Engineer: What surface does the binder cover on this target, an Hpt domain-containing protein from Paracoccaceae?

The target sequence is MTARICDQMQLDALLSLGGRALSDQFVADLARCETHFIEALGVASTDKRQGLELARRALHELRGIALTVGATSLSRQCAKAEALCDLGHLQDVVEARAEILATCDALTKLIRDYPEGTSL

The starting binder, a 63-residue minibinder, is MEELKKKLAELIKALEESGNPEAAEAAEYLAEPFLENVDDDDEEYAIQAIDRLKEIIEEKEKQ

Computed backbone of the complex, before any changes:
């Protein structure tokens, strides 16, 4: 289960070094980016160009977090959606929303519930 | 990518100097996926995470 969401070795290394302070930061940043993505698609319903640019930025940042923590599935979903934003394919981005949000929520839960082993 | 490499090297050195070779080894494992997977246009968050780790380590050493 966790291997599909995140590279466990990479996440272990980060959280062993950074502990709860770092995990809390990751959770907060994921939530902020998720909110920005949702809001961007709301903007796109009235201003497609601006909404897609806002969505692209949120997806880019979300991909950066995903790569940092080892969340390969989320990073790939974000990269694909970012490319769709660049192409102006709003409907395709909207259709990708559910999967991206589900993966982001699963990653957030994994990080929040991460059992700390021996601290380094 | 040069900034990420620099930040990782500084983290590893700080951990070695603090006498924590296990943590230094863990930081070296982070370097491989960051350098392989993070592209230059998408390294900002990884850099922030490394900076945050350095802050956390410094706080532990003061305690």
């Amino acid at each position: 289960m966790t291997a599909r969401i995140c590279d466990q070795m990479q996440l272990d290394a980060l959280l062993s070094l950074g502990g709860r302070a770092l995990s809390d930061q990751f959770v907060a940043d994921l939530a902020r980016c998720e909110t920005h993505f949702i809001e961007a698609l709301g903007v796109a319903s009235t201003d497609k160009r601006q909404g897609l640019e806002l969505a692209r930025r949120a997806l880019h940042e979300l991909r950066g977090i995903a790569l940092t923590v080892g969340a390969t599935s989320l990073s790939r979903q974000c990269a694909k959606a970012e490319a769709l934003c660049d192409l102006g394919h709003l409907q395709d981005v909207v259709e990708a929303r559910a999967e991206i949000l589900a993966t982001c929520d699963a990653l957030t839960k994994l990080i929040r519930d991460y059992p700390e082993g021996t601290s380094l | 990518m040069e900034e990420l490499k620099k930040k990782l090297a500084e983290l590893i050195k700080a951990l070695e100097e603090s006498g924590n070779p296990e943590a230094a080894e863990a930081a070296e494992y982070l370097a491989e996926p960051f350098l392989e997977n993070v592209d230059d246009d998408d390294e900002e968050y990884a850099i922030q995470a490394i900076d945050r780790l350095k802050e956390i380590i410094e706080e532990k050493e003061k305690q």

Analyst: It covers a mostly helical face. The target's L14, L17, L22, F26 and I65 offer hydrophobic surface, alongside polar Q10, Q25, D29, H60, R63 and T68. The binder meets it with its second and third helices and the loop between them. Every structure and binding outcome here is computed, not measured.

Engineer: With that design as the baseline, what does I47T do? The binder's I47, in helix 3, has no stable contact with the target.

Analyst: It is predicted to weaken binding greatly, and the mutant has no reliable placement. The contacts don't explain this; isoleucine may support the binder's own fold.

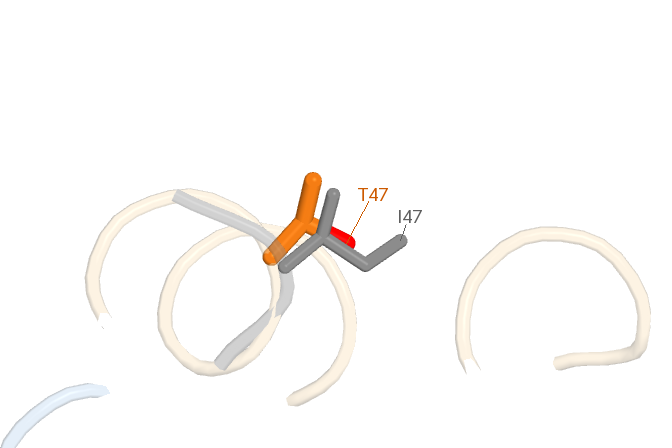
I47T overlaid on the baseline pose, with the old side chain gray and the new one orange; target residues, blue in close-ups, are too distant to appear. Dashes in these pictures mark polar contacts in a single prediction; some don't hold up in repeat predictions, and the text doesn't count them.

Engineer: And L30Y? That helix 2 leucine rests against the target's A13 and L14.

Analyst: Predicted binding weakens sharply, leaving no dependable pose. A large ring with a hydroxyl probably fits this nonpolar spot poorly.

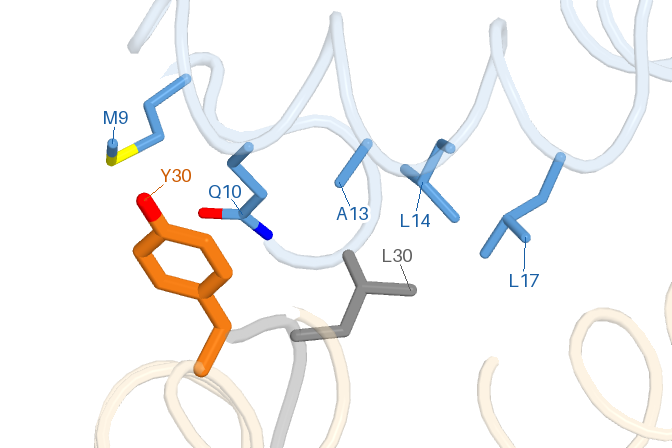
L30Y overlaid on the baseline pose, with target M9, Q10, A13, L14 and L17.

Engineer: Consider A23F/Y45L/L53M. The binder's A23 grazes target L17 and L120, and its L53 meets target L17 and L22. Its Y45 lies against target F26, G64, I65, T68 and D29, hydrogen-bonding to that aspartate.

Analyst: Together they are predicted to weaken binding severely, with no trustworthy pose. Losing tyrosine's ring and hydroxyl is a plausible cause, but the substitutions aren't separated.

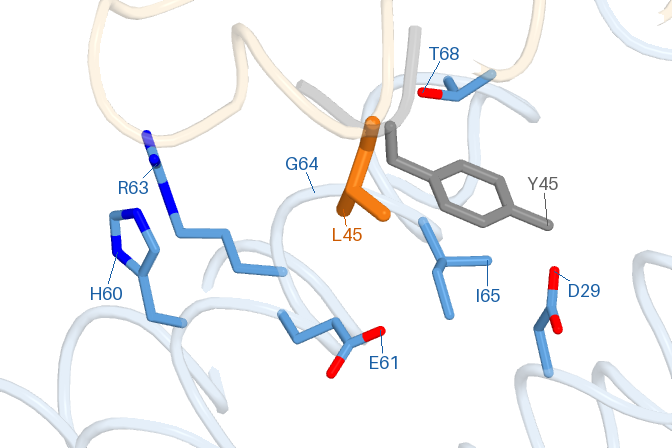
Y45L overlaid on the baseline pose, with target residues including D29, G64, I65 and T68.

Engineer: What about Y45T alone, replacing that same tyrosine?

Analyst: Again a large predicted weakening, and the placement is uncertain. Like leucine, threonine presumably cannot both fill the space over the target's G64 and reach its D29.

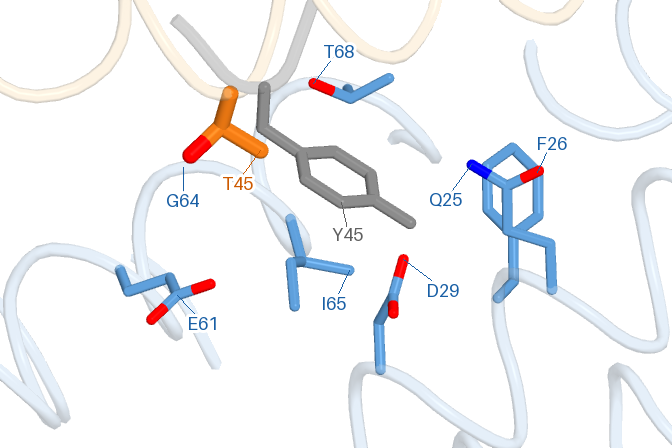
Y45T overlaid on the baseline pose, with target residues including F26, D29, G64 and T68.

Engineer: How does F34Y fare? The binder's F34, in helix 2, touches target Q10 and T68.

Analyst: It is predicted to weaken binding, and no reliable pose emerges. The added hydroxyl may be crowded, or buried without a partner.

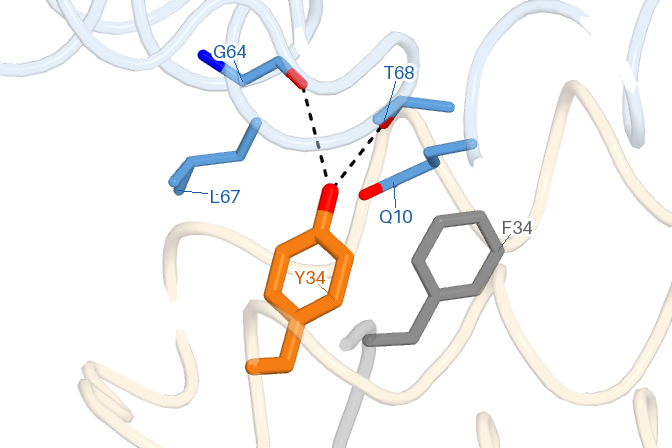
F34Y with target Q10, G64, L67 and T68.

Engineer: Take I57T. This helix 3 isoleucine makes no lasting contact with the target.

Analyst: The substitution is predicted to strengthen binding, and it joins the baseline. Threonine only brushes target L17, but the binder's K60 gains hydrogen bonds to target S119 and the L17 backbone. Perhaps the smaller side chain lets this end of the helix settle closer.

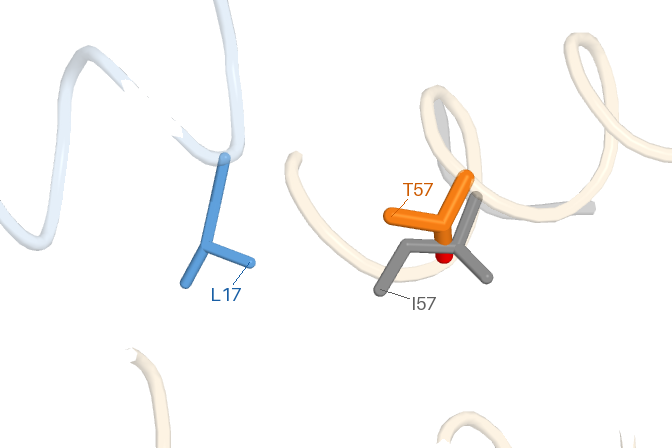
I57T with target L17.

Engineer: What happens with V38F/A46P? The binder's loop residue V38 touches target L67. Its A46, in helix 3, sits against target T68 with a backbone hydrogen bond.

Analyst: Predicted binding strengthens, so both carry forward. F38 spreads across target G64, L67 and T68, while P46 loses the hydrogen bond and only skims T68. The binder's N37 also replaces its D42 against target L67. The ring's wider coverage may drive the gain, though neither substitution is isolated.

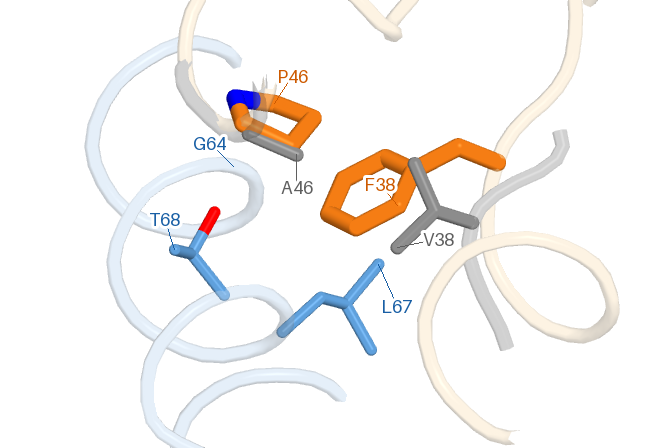
V38F/A46P with target G64, L67 and T68.

Engineer: And L35I/E43A/A49V? The binder's L35 and E43 have no steady partners on the target, and its A49, in helix 3, lightly touches target F26 and T68.

Analyst: This mutant is predicted to strengthen binding and becomes the baseline. I35 and A43 stay out of contact, while V49 nestles against target L22, F26 and T68. The binder's D42 loses its salt bridge to target R63, and its R52 loses packing against target L22 and Q25. Valine probably fills a hydrophobic gap, but the other substitutions may contribute.

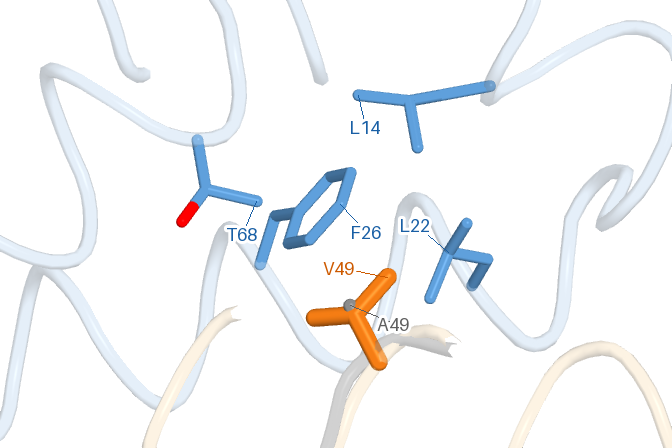
A49V with target L14, L22, F26 and T68.

Engineer: What does L30E/F34I do? The binder's L30 still meets target A13 and L14, and its F34 meets target T68.

Analyst: The pair is predicted to weaken binding substantially. E30 lies against target Q10 and L14, and I34 loses steady contact. A charge beside leucine and the missing ring could each be costly, despite a new hydrogen bond from binder D42 to target H60.

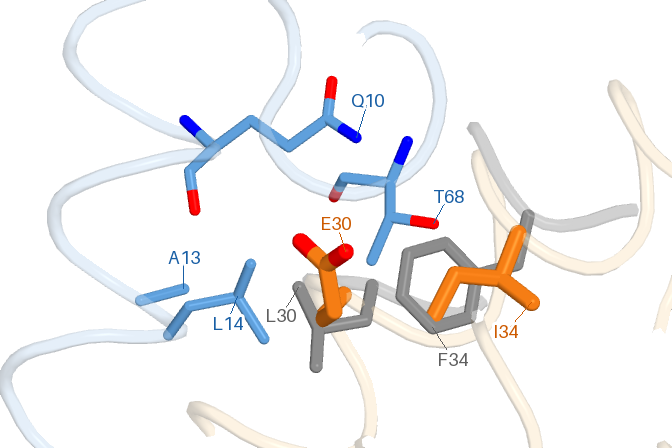
L30E/F34I with target Q10, A13, L14 and T68.

Engineer: Consider F38M/P46T/V49W. The binder's F38 covers target G64, L67 and T68, its P46 skims T68, and its V49 touches target L22, F26 and T68.

Analyst: Binding is predicted to weaken greatly. T46 hydrogen-bonds to target T68, but M38 keeps only L67, and W49 only L22 and F26. Tryptophan may be too bulky here, and methionine lacks the ring's flat face; their shares are unknown.

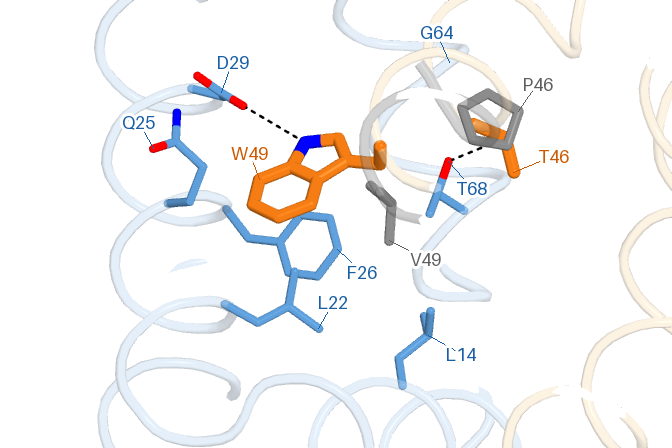
V49W and P46T with target residues including L22, F26 and T68.

Engineer: How about D42T? That loop aspartate only grazes target H60 and R63.

Analyst: The prediction is for much weaker binding. T42 moves against target L67, while binder N37 loses L67 and binder R52 loses its hydrogen bond to target Q25. A negative charge probably suits the neighborhood of target R63, even without a steady salt bridge.

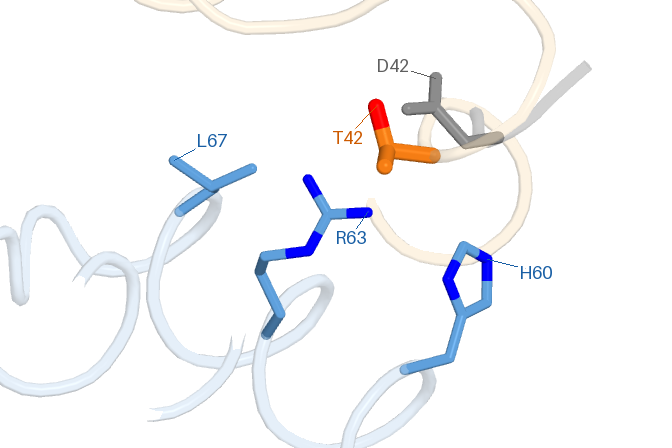
D42T with target H60, R63 and L67.

Engineer: And F34N/R52W/K60N? The binder's F34 touches target T68, its R52 hydrogen-bonds to target Q25, and its K60 hydrogen-bonds to target S119 and the L17 backbone.

Analyst: They are predicted to weaken binding heavily. W52 lies against target A21 and L22, but neither asparagine holds a contact. The added packing apparently cannot repay the lost ring and hydrogen bonds, though no single substitution can be blamed.

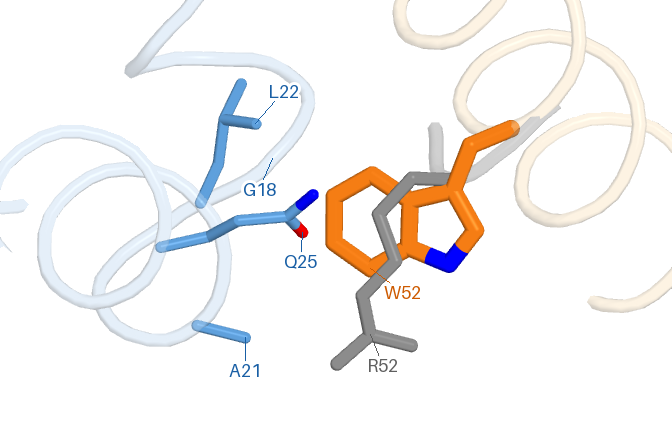
R52W with target G18, A21, L22 and Q25.

Engineer: What about I56P? That helix 3 isoleucine sits on target G18 and A21.

Analyst: Predicted binding weakens drastically, with no credible pose. Proline lacks the backbone hydrogen a helix needs, so it likely distorts this stretch.

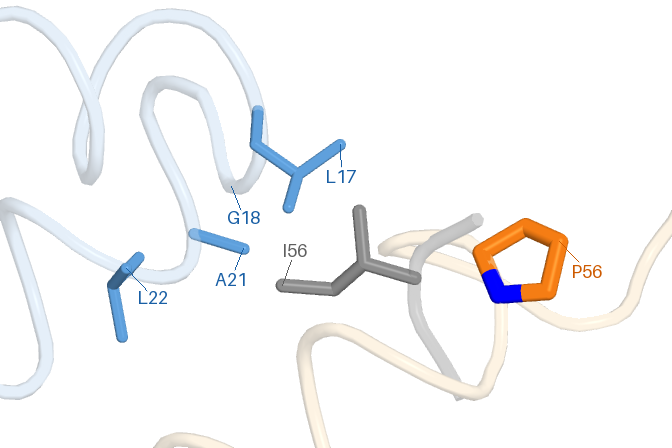
I56P with target L17, G18, A21 and L22.

Engineer: How does D42Y do, replacing the aspartate that grazes target H60 and R63?

Analyst: It is predicted to weaken binding, though less than threonine. Y42 lies against target H60, R63, G64 and L67 and hydrogen-bonds to R63 and E82. Those contacts may partly offset the charge that both replacements remove. A richer set of contacts need not improve the prediction.

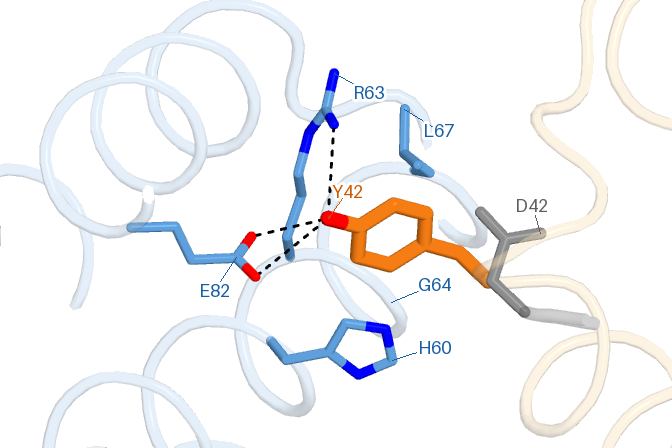
D42Y with target H60, R63, G64, L67 and E82.

Engineer: Take D42T/I47T/I56L. The binder's D42 skims target H60 and R63, its I47 has no stable contact, and its I56 rests on target G18 and A21.

Analyst: A large weakening of binding is predicted. T42 meets target L67, T47 stays out of contact, and L56 keeps isoleucine's partners. Each threonine substitution is unfavorable alone, so this says little about leucine.

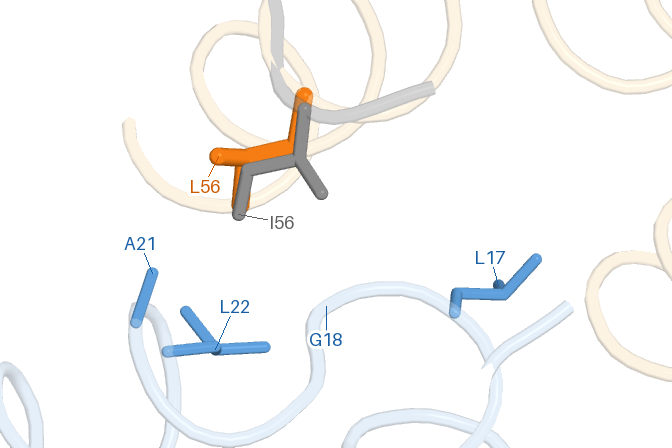
I56L with target L17, G18, A21 and L22.

Engineer: And Y29F? The binder's Y29, in helix 2, leans on target M9.

Analyst: Predicted binding is essentially unchanged, and the baseline keeps tyrosine. F29 also meets target M9, suggesting the hydroxyl adds little.

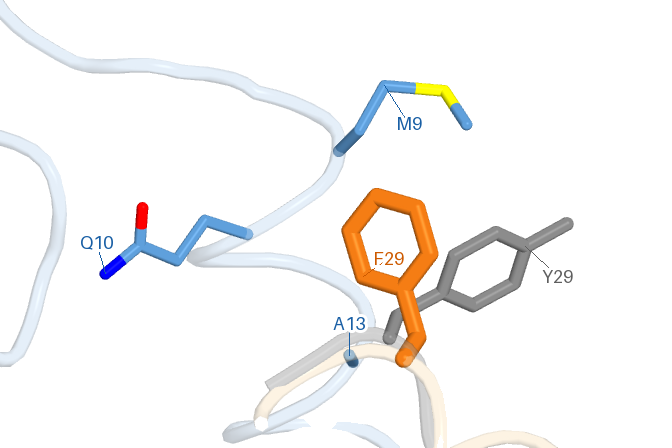
Y29F with target M9, Q10 and A13.

Engineer: What does E22L/L30S/L53M do? The binder's E22 touches target L120, its L30 target A13 and L14, and its L53 target L17 and L22.

Analyst: The combination is predicted to weaken binding greatly. Binder L22 keeps target L120 and M53 adds target L14, but S30 hardly reaches target A13 and L14. Lost packing at position 30 is the likeliest cause, although serine isn't isolated.

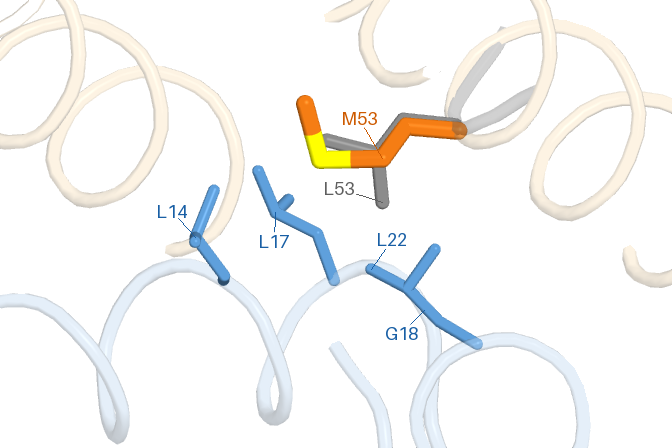
L53M with target L14, L17, G18 and L22.

Engineer: How about P33V? This helix 2 proline lies against target Q10.

Analyst: Valine is predicted to strengthen binding and enters the baseline. It keeps target Q10, and binder D42 regains its salt bridge to target R63, while binder N37 loses target L67 and binder F38 loses target G64. Removing proline may relax the helix and reposition the following loop.

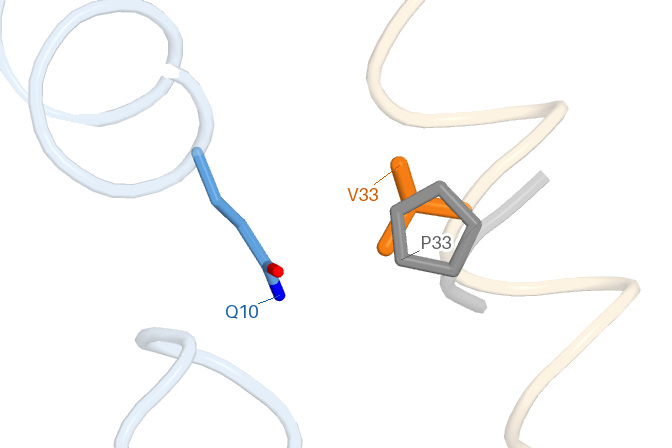
P33V with target Q10.

Engineer: And A26H/D42T/I56L? The binder's A26 touches target L17, its D42 pairs with target R63, and its I56 sits on target G18.

Analyst: Binding is predicted to weaken sharply. H26 reaches target A13, S16 and L17, and L56 adds target A21. T42 trades the salt bridge for target L67, and binder E22 and A23 lose target L120. D42T could account for the drop, so the other substitutions remain unresolved.

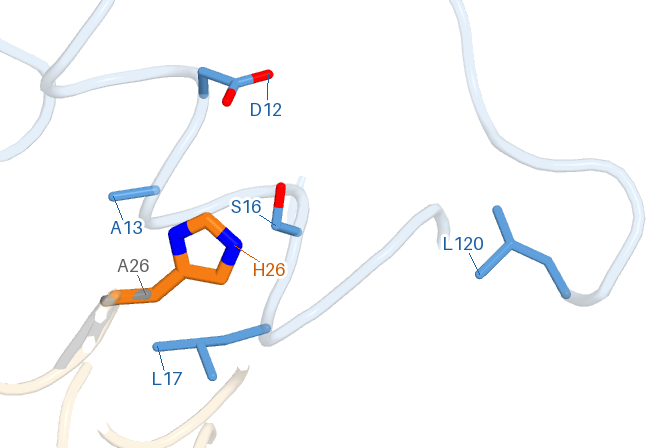
A26H with target D12, A13, S16, L17 and L120.

Engineer: Which design comes out best overall?

Analyst: The one carrying P33V/L35I/V38F/E43A/A46P/A49V/I57T. It is predicted to bind far more strongly than the start, with a confidently modelled interface.

Its sequence is MEELKKKLAELIKALEESGNPEAAEAAEYLAEVFIENFDDDDAEYPIQVIDRLKEITEEKEKQ

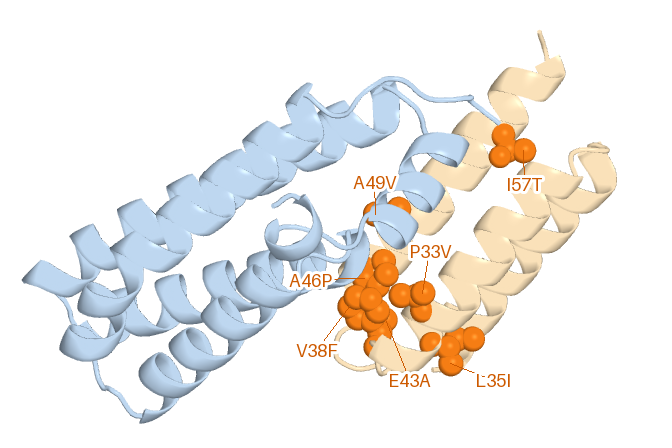
The final complex, target pale blue and binder pale orange, with side chains that differ from the start as orange spheres.

Engineer: What does this target want from a binder?

Analyst: The predictions favor a closely fitted hydrophobic center with polar partners around it. Binder Y45 supplies a ring against target F26, G64 and I65 and a hydroxyl for target D29. Moderate nonpolar side chains, binder L30, V49, L53 and I56, cover the patch around target L14, L17, G18 and L22. Phenylalanines at binder 34 and 38 sit by target T68, though the evidence for F38 and V49 comes from combined substitutions.

At the rim, the predictions favor aspartate at binder 42 for target R63, valine at 33 and threonine at 57, with binder K60 hydrogen-bonding to the target's L120 backbone. Either tyrosine or phenylalanine serves at binder 29. They disfavor shrinking binder Y45, neutralizing 42, tyrosine at 30 or 34, proline at 56, and threonine at 47, even though that position makes no steady contact with the target.